# Side-chain changes in an antibody Fv against an acyl carrier protein

The target was an acyl carrier protein from unclassified Roseateles.

Target sequence: MSTTTTEISQTLKTCLSGLAQGGAEVDLVNEDTNLFDVGIDSMNMTELVLRIEERFGLMLMPEELSADLFTRYGRLVDFVQRKLTHE

Starting Fv (heavy chain H: and light chain L:, each numbered sequentially; target residues take no prefix): VH: QVQLQESGPGLVKPSETLSLTCTVSGYSISSGGNWGWIRQPPGKGLEWIGSIYNNWLPIYNPSLKTRVTISVDTSKNQFSLKLSSVTAADTAVYYCARVYNYYDSSSGYGSIAFDIWGQGTMVTVSS VL: QSALTQPPSASGSPGQSVTISCTGTSSDIGRYNSVSWYQQHPGKAPKLMIYEVSKRPSGVPDRFSGSKSGNTASLTVSGLQAEDEADYYCSSYVSISLHVFGGGTKLTVL

Backbone model:
Amino acid sequence: MSTTTTEISQTLKTCLSGLAQGGAEVDLVNEDTNLFDVGIDSMNMTELVLRIEERFGLMLMPEELSADLFTRYGRLVDFVQRKLTHE
Amino acid sequence: QVQLQESGPGLVKPSETLSLTCTVSGYSISSGGNWGWIRQPPGKGLEWIGSIYNNWLPIYNPSLKTRVTISVDTSKNQFSLKLSSVTAADTAVYYCARVYNYYDSSSGYGSIAFDIWGQGTMVTVSS
Amino acid sequence: QSALTQPPSASGSPGQSVTISCTGTSSDIGRYNSVSWYQQHPGKAPKLMIYEVSKRPSGVPDRFSGSKSGNTASLTVSGLQAEDEADYYCSSYVSISLHVFGGGTKLTVL
């Protein structure tokens, strides 16, 4: 049932791949990274959210998707872990 | 009570941009919310165009996403639809609606519904 | 975009019950409880009648009921009345990018 935090983070990094503008390296993303600082914006956030749903097999509810969720990468990892264990 | 009203031109020329505004009354959208656009071609069914969630995150029907922009103007208590490069196939009644979550905390799931609708506005795409 | 399948028409006499089906897939209907139903009278906006498969908004009479079994959702209108004559649409929230509607069912009260 549970997927490890490391596995979740690795999959999230594949979701981020190709979305960051300005050449930021996905491999440099860490727990404290603000995704808005590495080129994620409202235009490519939609694609990120869709990739997360697809890769993890989740149904995301709009009330769960605040901008604050993306201001710290560790928070996003924890969110995905909660969704997977709640299932 | 919360009410929604569409406004905008009823006639748009092919290749131009369809632009509609939904005015929200009885609720301040600066408090947050989820807002959607749905259309219905004459004599046909309903098609979801897109929604804007939490006043910031737009999500669009994949079949339309390259042509659609949905945005919020909290100072005017409005949200809007722009649909670019229109053709006759875009002729329809356009509805704005409130997207409402019916969340079940015990299951961690809920349902999304369109619980409040505007009256609809007919937009014809013609030369 | 995938669509939910509804019969194009249904009919019943006053006082009878009519059931309208809405068939999808496990990802549309079967897995989650995200089906809603809308009533639309001619020239009017749709009105939410059922959400979360079987729940009624305030003000919708209890003669409207919803259910699902497998990949098919159903709307049942009991005690059929003349004002129930309308188009009925099912809808499902499949994912954040996929709100789907059925093709609609015209309900005639005979």
């Amino acid at each position: 049932m549970s997927t490890t935090t490391t596995e979740i983070s690795q999959t999230l990094k594949t979701c981020l791949s190709g979305l960051a503008q300005g050449g930021a390296e996905v491999d440099l993303v860490n727990e404290d990274t603000n995704l808005f600082d590495v080129g994620i914006d409202s235009m490519n956030m939609t694609e990120l959210v869709l990739r997360i749903e697809e890769r993890f097999g989740l149904m995301l509810m709009p009330e769960e998707l605040s901008a604050d969720l993306f201001t710290r990468y560790g928070r996003l990892v924890d969110f995905v872990q909660r969704k997977l264990t709640h299932e | 009570q919360v009410q929604l009203q569409e406004s905008g031109p009823g006639l748009v020329k092919p290749s131009e941009t369809l632009s509609l505004t939904c005015t929200v009354s009885g609720y301040s959208i600066s408090s947050g919310g989820n807002w959607g656009w749905i259309r219905q071609p004459p004599g046909k069914g309903l098609e979801w165009i897109g929604s804007i969630y939490n006043n910031w995150l737009p999500i669009y029907n994949p079949s339309l996403k390259t042509r659609v922009t949905i945005s919020v103007d909290t100072s005017k208590n409005q949200f809007s639809l722009k649909l670019s490069s229109v053709t006759a196939a875009d002729t329809a009644v356009y509805y704005c609606a409130r997207v409402y979550n019916y969340y079940d905390s015990s299951s961690g799931y809920g349902s999304i519904a369109f619980d409040i609708w505007g009256q609809g506005t007919m937009v014809t795409v013609s030369s | 975009q995938s669509a939910l399948t509804q019969p194009p028409s249904a009919s019943g006499s006053p006082g009878q019950s009519v059931t309208i089906s809405c068939t999808g897939t496990s990802s549309d209907i079967g897995r989650y409880n995200s089906v809603s139903w809308y009533q639309q009278h001619p020239g009017k906006a749709p009105k939410l009648m059922i959400y979360e498969v079987s729940k009624r908004p305030s003000g919708v009479p209890d003669r409207f009921s919803g259910s699902k079994s497998g990949n098919t959702a159903s709307l049942t209108v009991s005690g059929l009345q003349a004002e129930d004559e309308a188009d009925y649409y099912c809808s499902s929230y499949v994912s954040i990018s996929l709100h789907v509607f059925g093709g609609g069912t015209k309900l005639t009260v005979l």

All structures and binding effects, however plausible, were computed rather than measured.

## H:Trp56 to Phe and H:Ile112 to Tyr

Versus the incumbent, initially the starting design, H:Trp56 to Phe with H:Ile112 to Tyr was predicted to bind far worse. In CDR-H2, Trp had covered Met45, Leu65, Ser66, Ala67 and Phe70 and hydrogen-bonded to the Leu65 backbone. Phe, smaller and lacking a donor, retained only packing against Leu65 and Ser66. In CDR-H3, Tyr stayed against Met61 and Pro62 and added a hydrogen bond to Glu63, apparently too little to compensate.

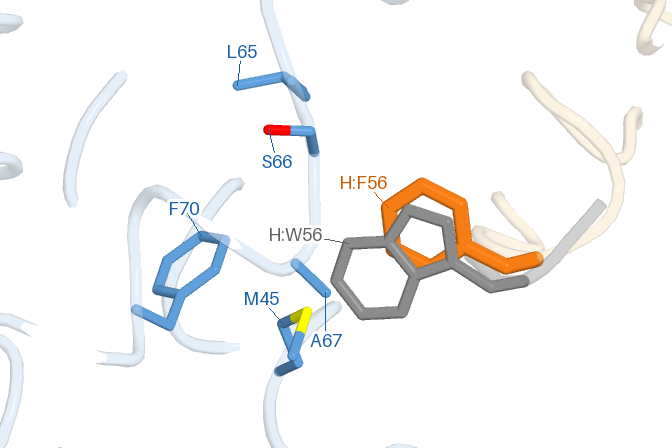
H:Trp56 to Phe near Met45, Leu65, Ser66, Ala67 and Phe70, with the old side chain gray, the new orange and target residues blue. Each close-up shows one of several predicted models, with close polar atoms joined by dashes; the text goes by what most predictions agree on, which may be fewer bonds.

## L:Tyr93 to Asp and L:Ser97 to Ile

The complex bearing L:Tyr93 to Asp and L:Ser97 to Ile was likely far looser than the incumbent's. In CDR-L3, Tyr had rested on Met59 and hydrogen-bonded to the Leu60 backbone, while Ser touched Leu50. The variant could not be placed reliably; a charge beside the nonpolar Met59 was one possible cause.

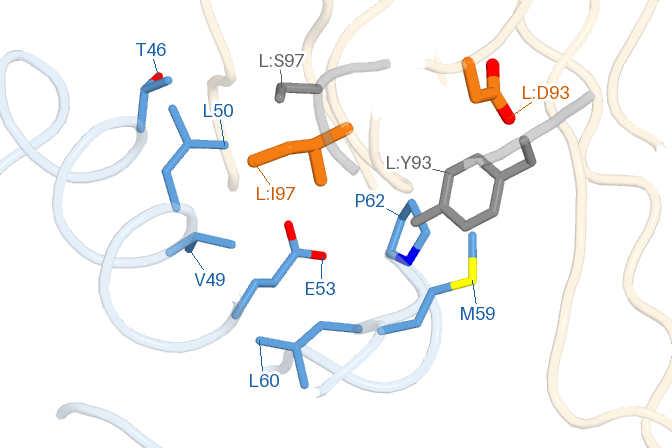
L:Tyr93 to Asp and L:Ser97 to Ile near Leu50, Met59 and Leu60.

## H:Asn101 to Tyr and H:Ile112 to Phe

Under H:Asn101 to Tyr and H:Ile112 to Phe, predicted affinity fell sharply. These CDR-H3 positions had held the Met61–Glu63 stretch, with Asn hydrogen-bonding to Glu63. No dependable binding mode emerged, so crowding by the rings remained a conjecture.

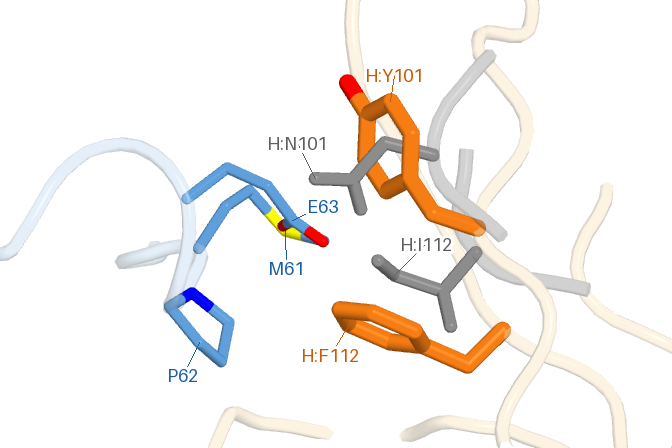
H:Asn101 to Tyr and H:Ile112 to Phe beside Met61, Pro62 and Glu63.

## H:Tyr53 to Phe and L:Tyr32 to Phe

The binder carrying H:Tyr53 to Phe and L:Tyr32 to Phe underperformed the incumbent in predicted binding. Without their hydroxyls, the rings still met Pro62 and Met59, respectively. Elsewhere, H:Lys65 gained a salt bridge to Glu47, while H:Asn101 and L:Ser97 lost packing. The contacts offered no clear explanation.

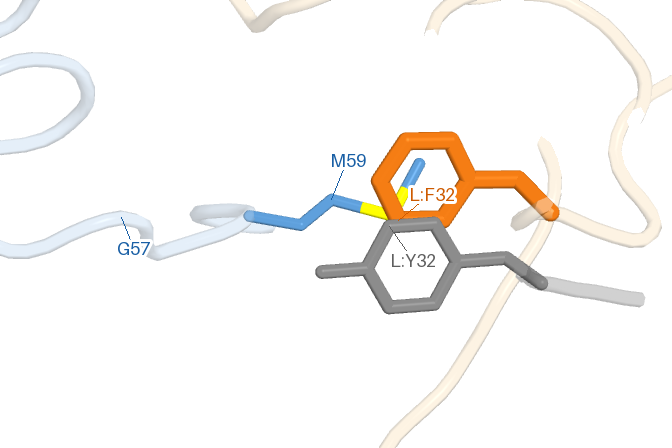
L:Tyr32 to Phe near Gly57 and Met59.

## L:Ile96 to Tyr

The L:Ile96 to Tyr variant was expected to bind more weakly than the incumbent. This CDR-L3 residue kept its contacts with Glu53 but traded Val49 for Leu50 on the same helix. H:Asn54 lost its hydrogen bond to the Leu65 backbone, suggesting that the larger ring disturbed the wider fit.

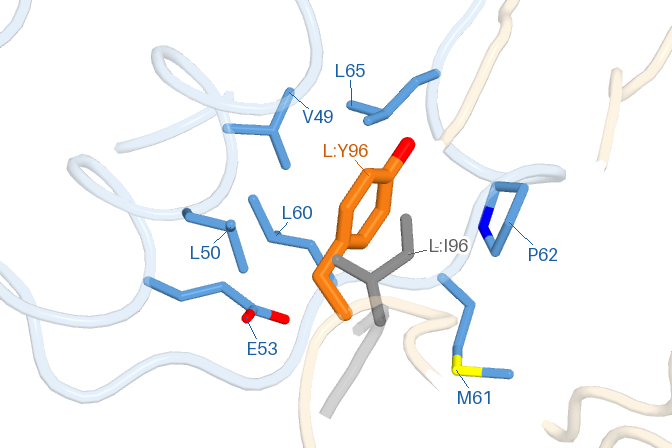
L:Ile96 to Tyr near Val49, Leu50 and Glu53.

## H:Leu57 to Phe and L:Tyr93 to Leu

Versus the incumbent, H:Leu57 to Phe with L:Tyr93 to Leu bound far worse in the model. Leu in CDR-H2 had lain against Met45 and Leu65, and the new Leu in CDR-L3 lacked a hydroxyl for the Leu60 backbone. The variant's placement was uncertain, and neither change could be singled out.

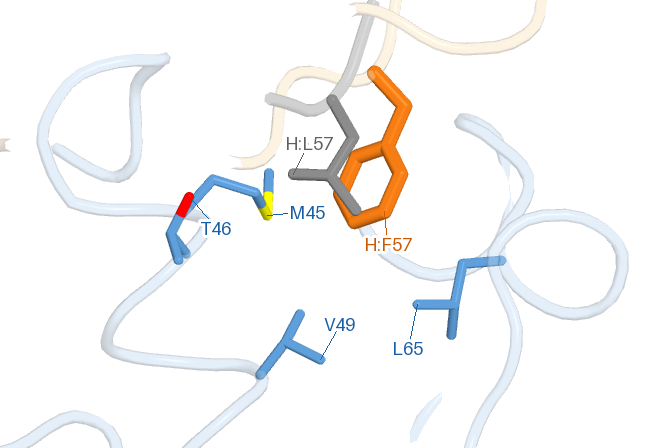
H:Leu57 to Phe near Met45, Thr46, Val49 and Leu65.

## H:Ser107 to Ile and L:Ser97 to Thr

The complex with H:Ser107 to Ile and L:Ser97 to Thr was likely about as tight as the incumbent's. Ser in CDR-H3 had only grazed His86, and Ile found no lasting partner. Thr reached Thr46 as well as Leu50, but H:Asn54 and H:Trp56 lost their hydrogen bonds to the target backbone, perhaps cancelling any gain.

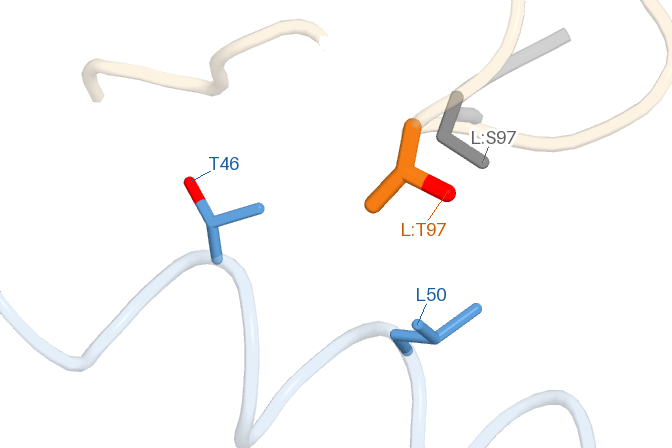
L:Ser97 to Thr beside Thr46 and Leu50.

## H:Ser106 to Arg

Under H:Ser106 to Arg, computed affinity held roughly steady. Both side chains merely brushed His86, so this CDR-H3 position probably lay too far out for a positive charge to help.

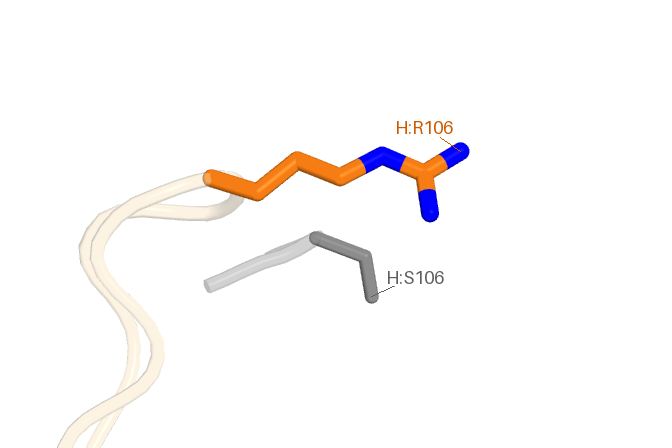
H:Ser106 to Arg, with no target residue close enough to draw.

## H:Asn34 to Ser and H:Asn101 to Ser

Carrying H:Asn34 to Ser and H:Asn101 to Ser, the binder was predicted to outperform the incumbent and replaced it. H:Ser34, in CDR-H1, remained at the fringe of Pro62. H:Ser101 still hydrogen-bonded to Glu63 but now packed against Pro62. H:Leu57 gained Thr46 and Val49, and H:Ile59 gained Leu50, while CDR-L3 lost packing on that helix. The shorter side chains may have let the heavy chain settle closer.

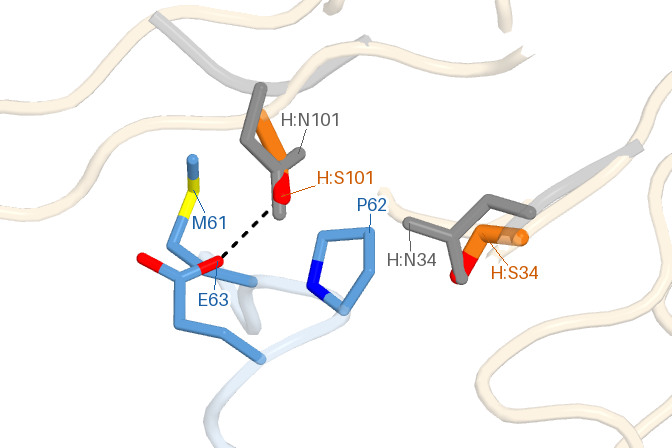
H:Asn34 to Ser and H:Asn101 to Ser near Met61, Pro62 and Glu63.

## H:Ser101 to Glu and H:Tyr102 to Lys

The variant with H:Ser101 to Glu and H:Tyr102 to Lys was expected to bind on par with the incumbent. Glu spread across Met61, Pro62 and Glu63 and hydrogen-bonded to the Glu63 backbone, but repulsion between the acids may have offset this. Lys, like Tyr before it, scarcely reached the target.

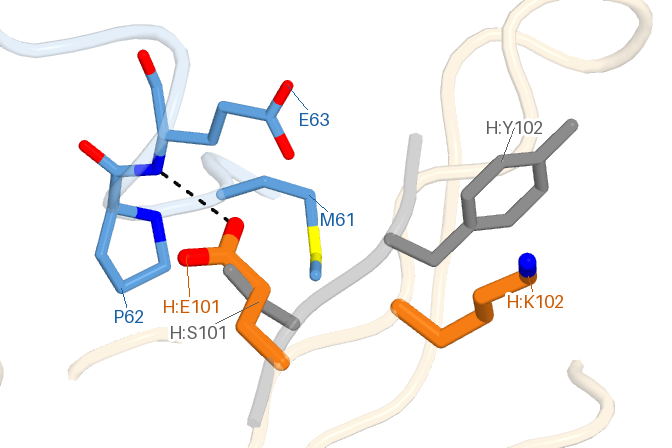
H:Ser101 to Glu and H:Tyr102 to Lys near Met61, Pro62 and Glu63.

## H:Ile112 to Val and L:Leu98 to Ser

Versus the incumbent, H:Ile112 to Val with L:Leu98 to Ser was predicted to bind better, and both changes were kept. Val preserved the packing on Met61 and Pro62, while neither Leu nor Ser in CDR-L3 engaged the target consistently. H:Trp56 picked up Met45 and L:Ile96 picked up Leu65, hinting that reduced bulk improved the fit indirectly.

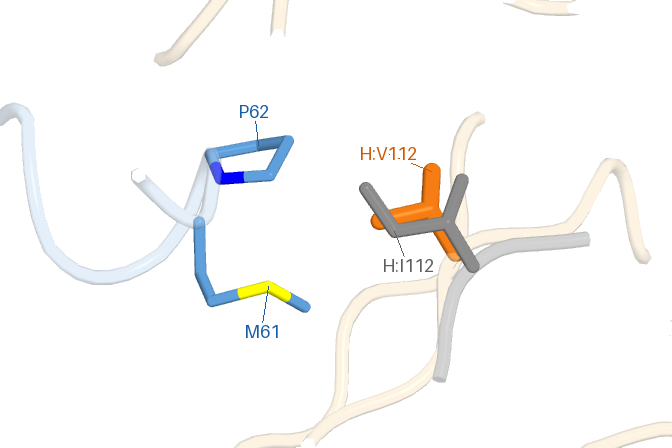
H:Ile112 to Val beside Met61 and Pro62.

## L:Tyr32 to Trp and L:Ser97 to Tyr

The complex bearing L:Tyr32 to Trp and L:Ser97 to Tyr was likely looser than the incumbent's. In CDR-L1, Trp kept Met59 and extended to Glu87, while the new Tyr turned a slight touch on Leu50 into packing. H:Leu57 lost Val49, but the largely expanded contacts did not account for the decline.

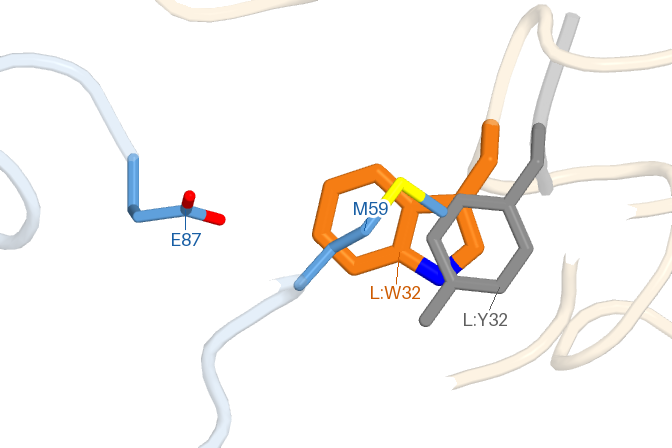
L:Tyr32 to Trp near Met59 and Glu87.

## L:Ser34 to Leu

Under L:Ser34 to Leu, predicted affinity rose, and this variant became the incumbent. Ser in CDR-L1 had hardly reached Met59, whereas Leu packed against both Met59 and Met61, probably filling a nonpolar gap beside this target loop. L:Tyr93 also gained packing on Pro62, and H:Ser101 on Glu63.

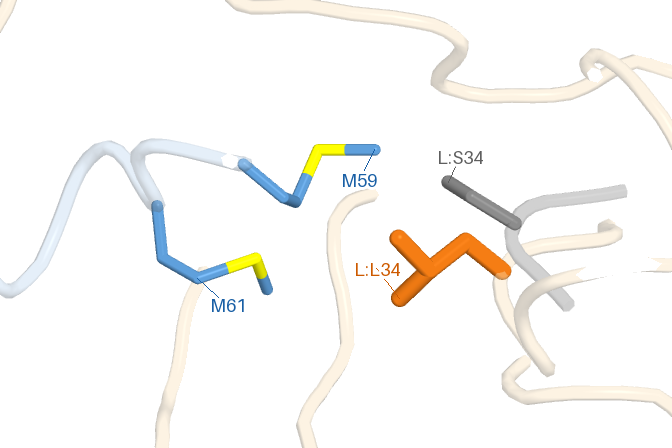
L:Ser34 to Leu beside Met59 and Met61.

## L:Tyr93 to Asn

The binder carrying L:Tyr93 to Asn fell short of the incumbent in modelled binding. Tyr had spanned Met59 and Pro62 and hydrogen-bonded to the Leu60 backbone; Asn held no steady contact. Together with the Asp and Leu variants, this suggested a need for both the ring's reach and its hydroxyl.

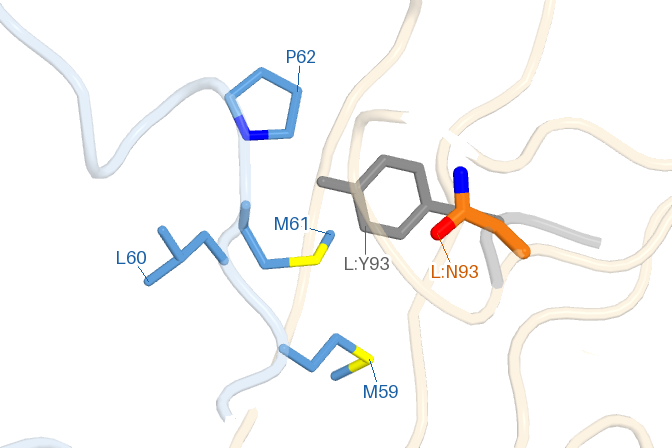
L:Tyr93 to Asn near Met59, Leu60, Met61 and Pro62.

## H:Tyr102 to Ser and H:Tyr103 to Lys

The variant with H:Tyr102 to Ser and H:Tyr103 to Lys was expected to bind about as well as the incumbent. Ser lost the main-chain hydrogen bond that H:Tyr102 had made to Glu63. Lys kept its own and gained a salt bridge to Glu64 but gave up packing on Met61, apparently an even exchange.

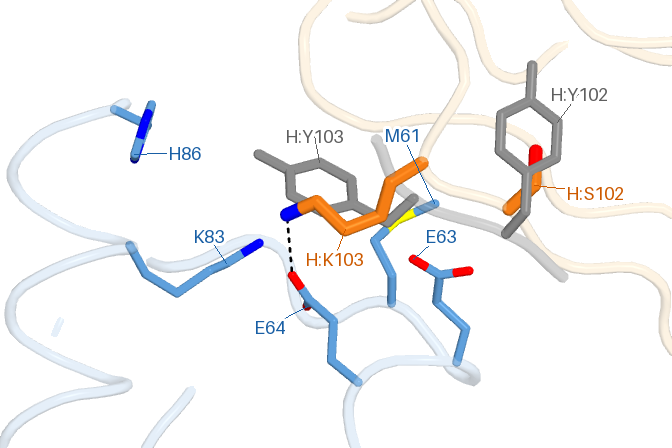
H:Tyr102 to Ser and H:Tyr103 to Lys near Met61, Glu63 and Glu64.

## Final design and the target's preferences

The best design combined H:Asn34 to Ser, H:Asn101 to Ser, H:Ile112 to Val, L:Ser34 to Leu and L:Leu98 to Ser. It was predicted to bind far better than the start, with a confidently modelled interface.

Final Fv: VH: QVQLQESGPGLVKPSETLSLTCTVSGYSISSGGSWGWIRQPPGKGLEWIGSIYNNWLPIYNPSLKTRVTISVDTSKNQFSLKLSSVTAADTAVYYCARVYSYYDSSSGYGSVAFDIWGQGTMVTVSS VL: QSALTQPPSASGSPGQSVTISCTGTSSDIGRYNLVSWYQQHPGKAPKLMIYEVSKRPSGVPDRFSGSKSGNTASLTVSGLQAEDEADYYCSSYVSISSHVFGGGTKLTVL

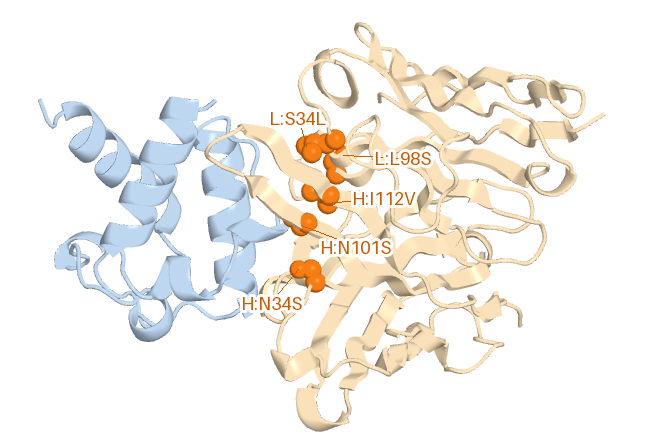
The final complex, with the target pale blue, the binder pale orange and side chains that differ from the start as orange spheres.

The predictions favored nonpolar cover for Met59, Met61 and Pro62, combined with hydrogen bonds to the target backbone. The clearest support, from changes tested alone, was for Leu at L:34, Tyr at L:93 and Ile rather than Tyr at L:96. Paired changes pointed to a large hydrogen-bonding ring, Trp, at H:56, aliphatic Leu at H:57, small polar Ser at H:101 and compact Val at H:112, with Tyr retained at H:53 and L:32. H:Asn54 supplied further hydrogen bonds to the Pro62 and Leu65 backbone.

Added charges in CDR-H3 brought no predicted gain. The predictions argued against replacing L:Tyr93 or introducing aromatic bulk at H:57, H:101, H:112, L:96 or L:97, although only L:93 and L:96 were tested in isolation.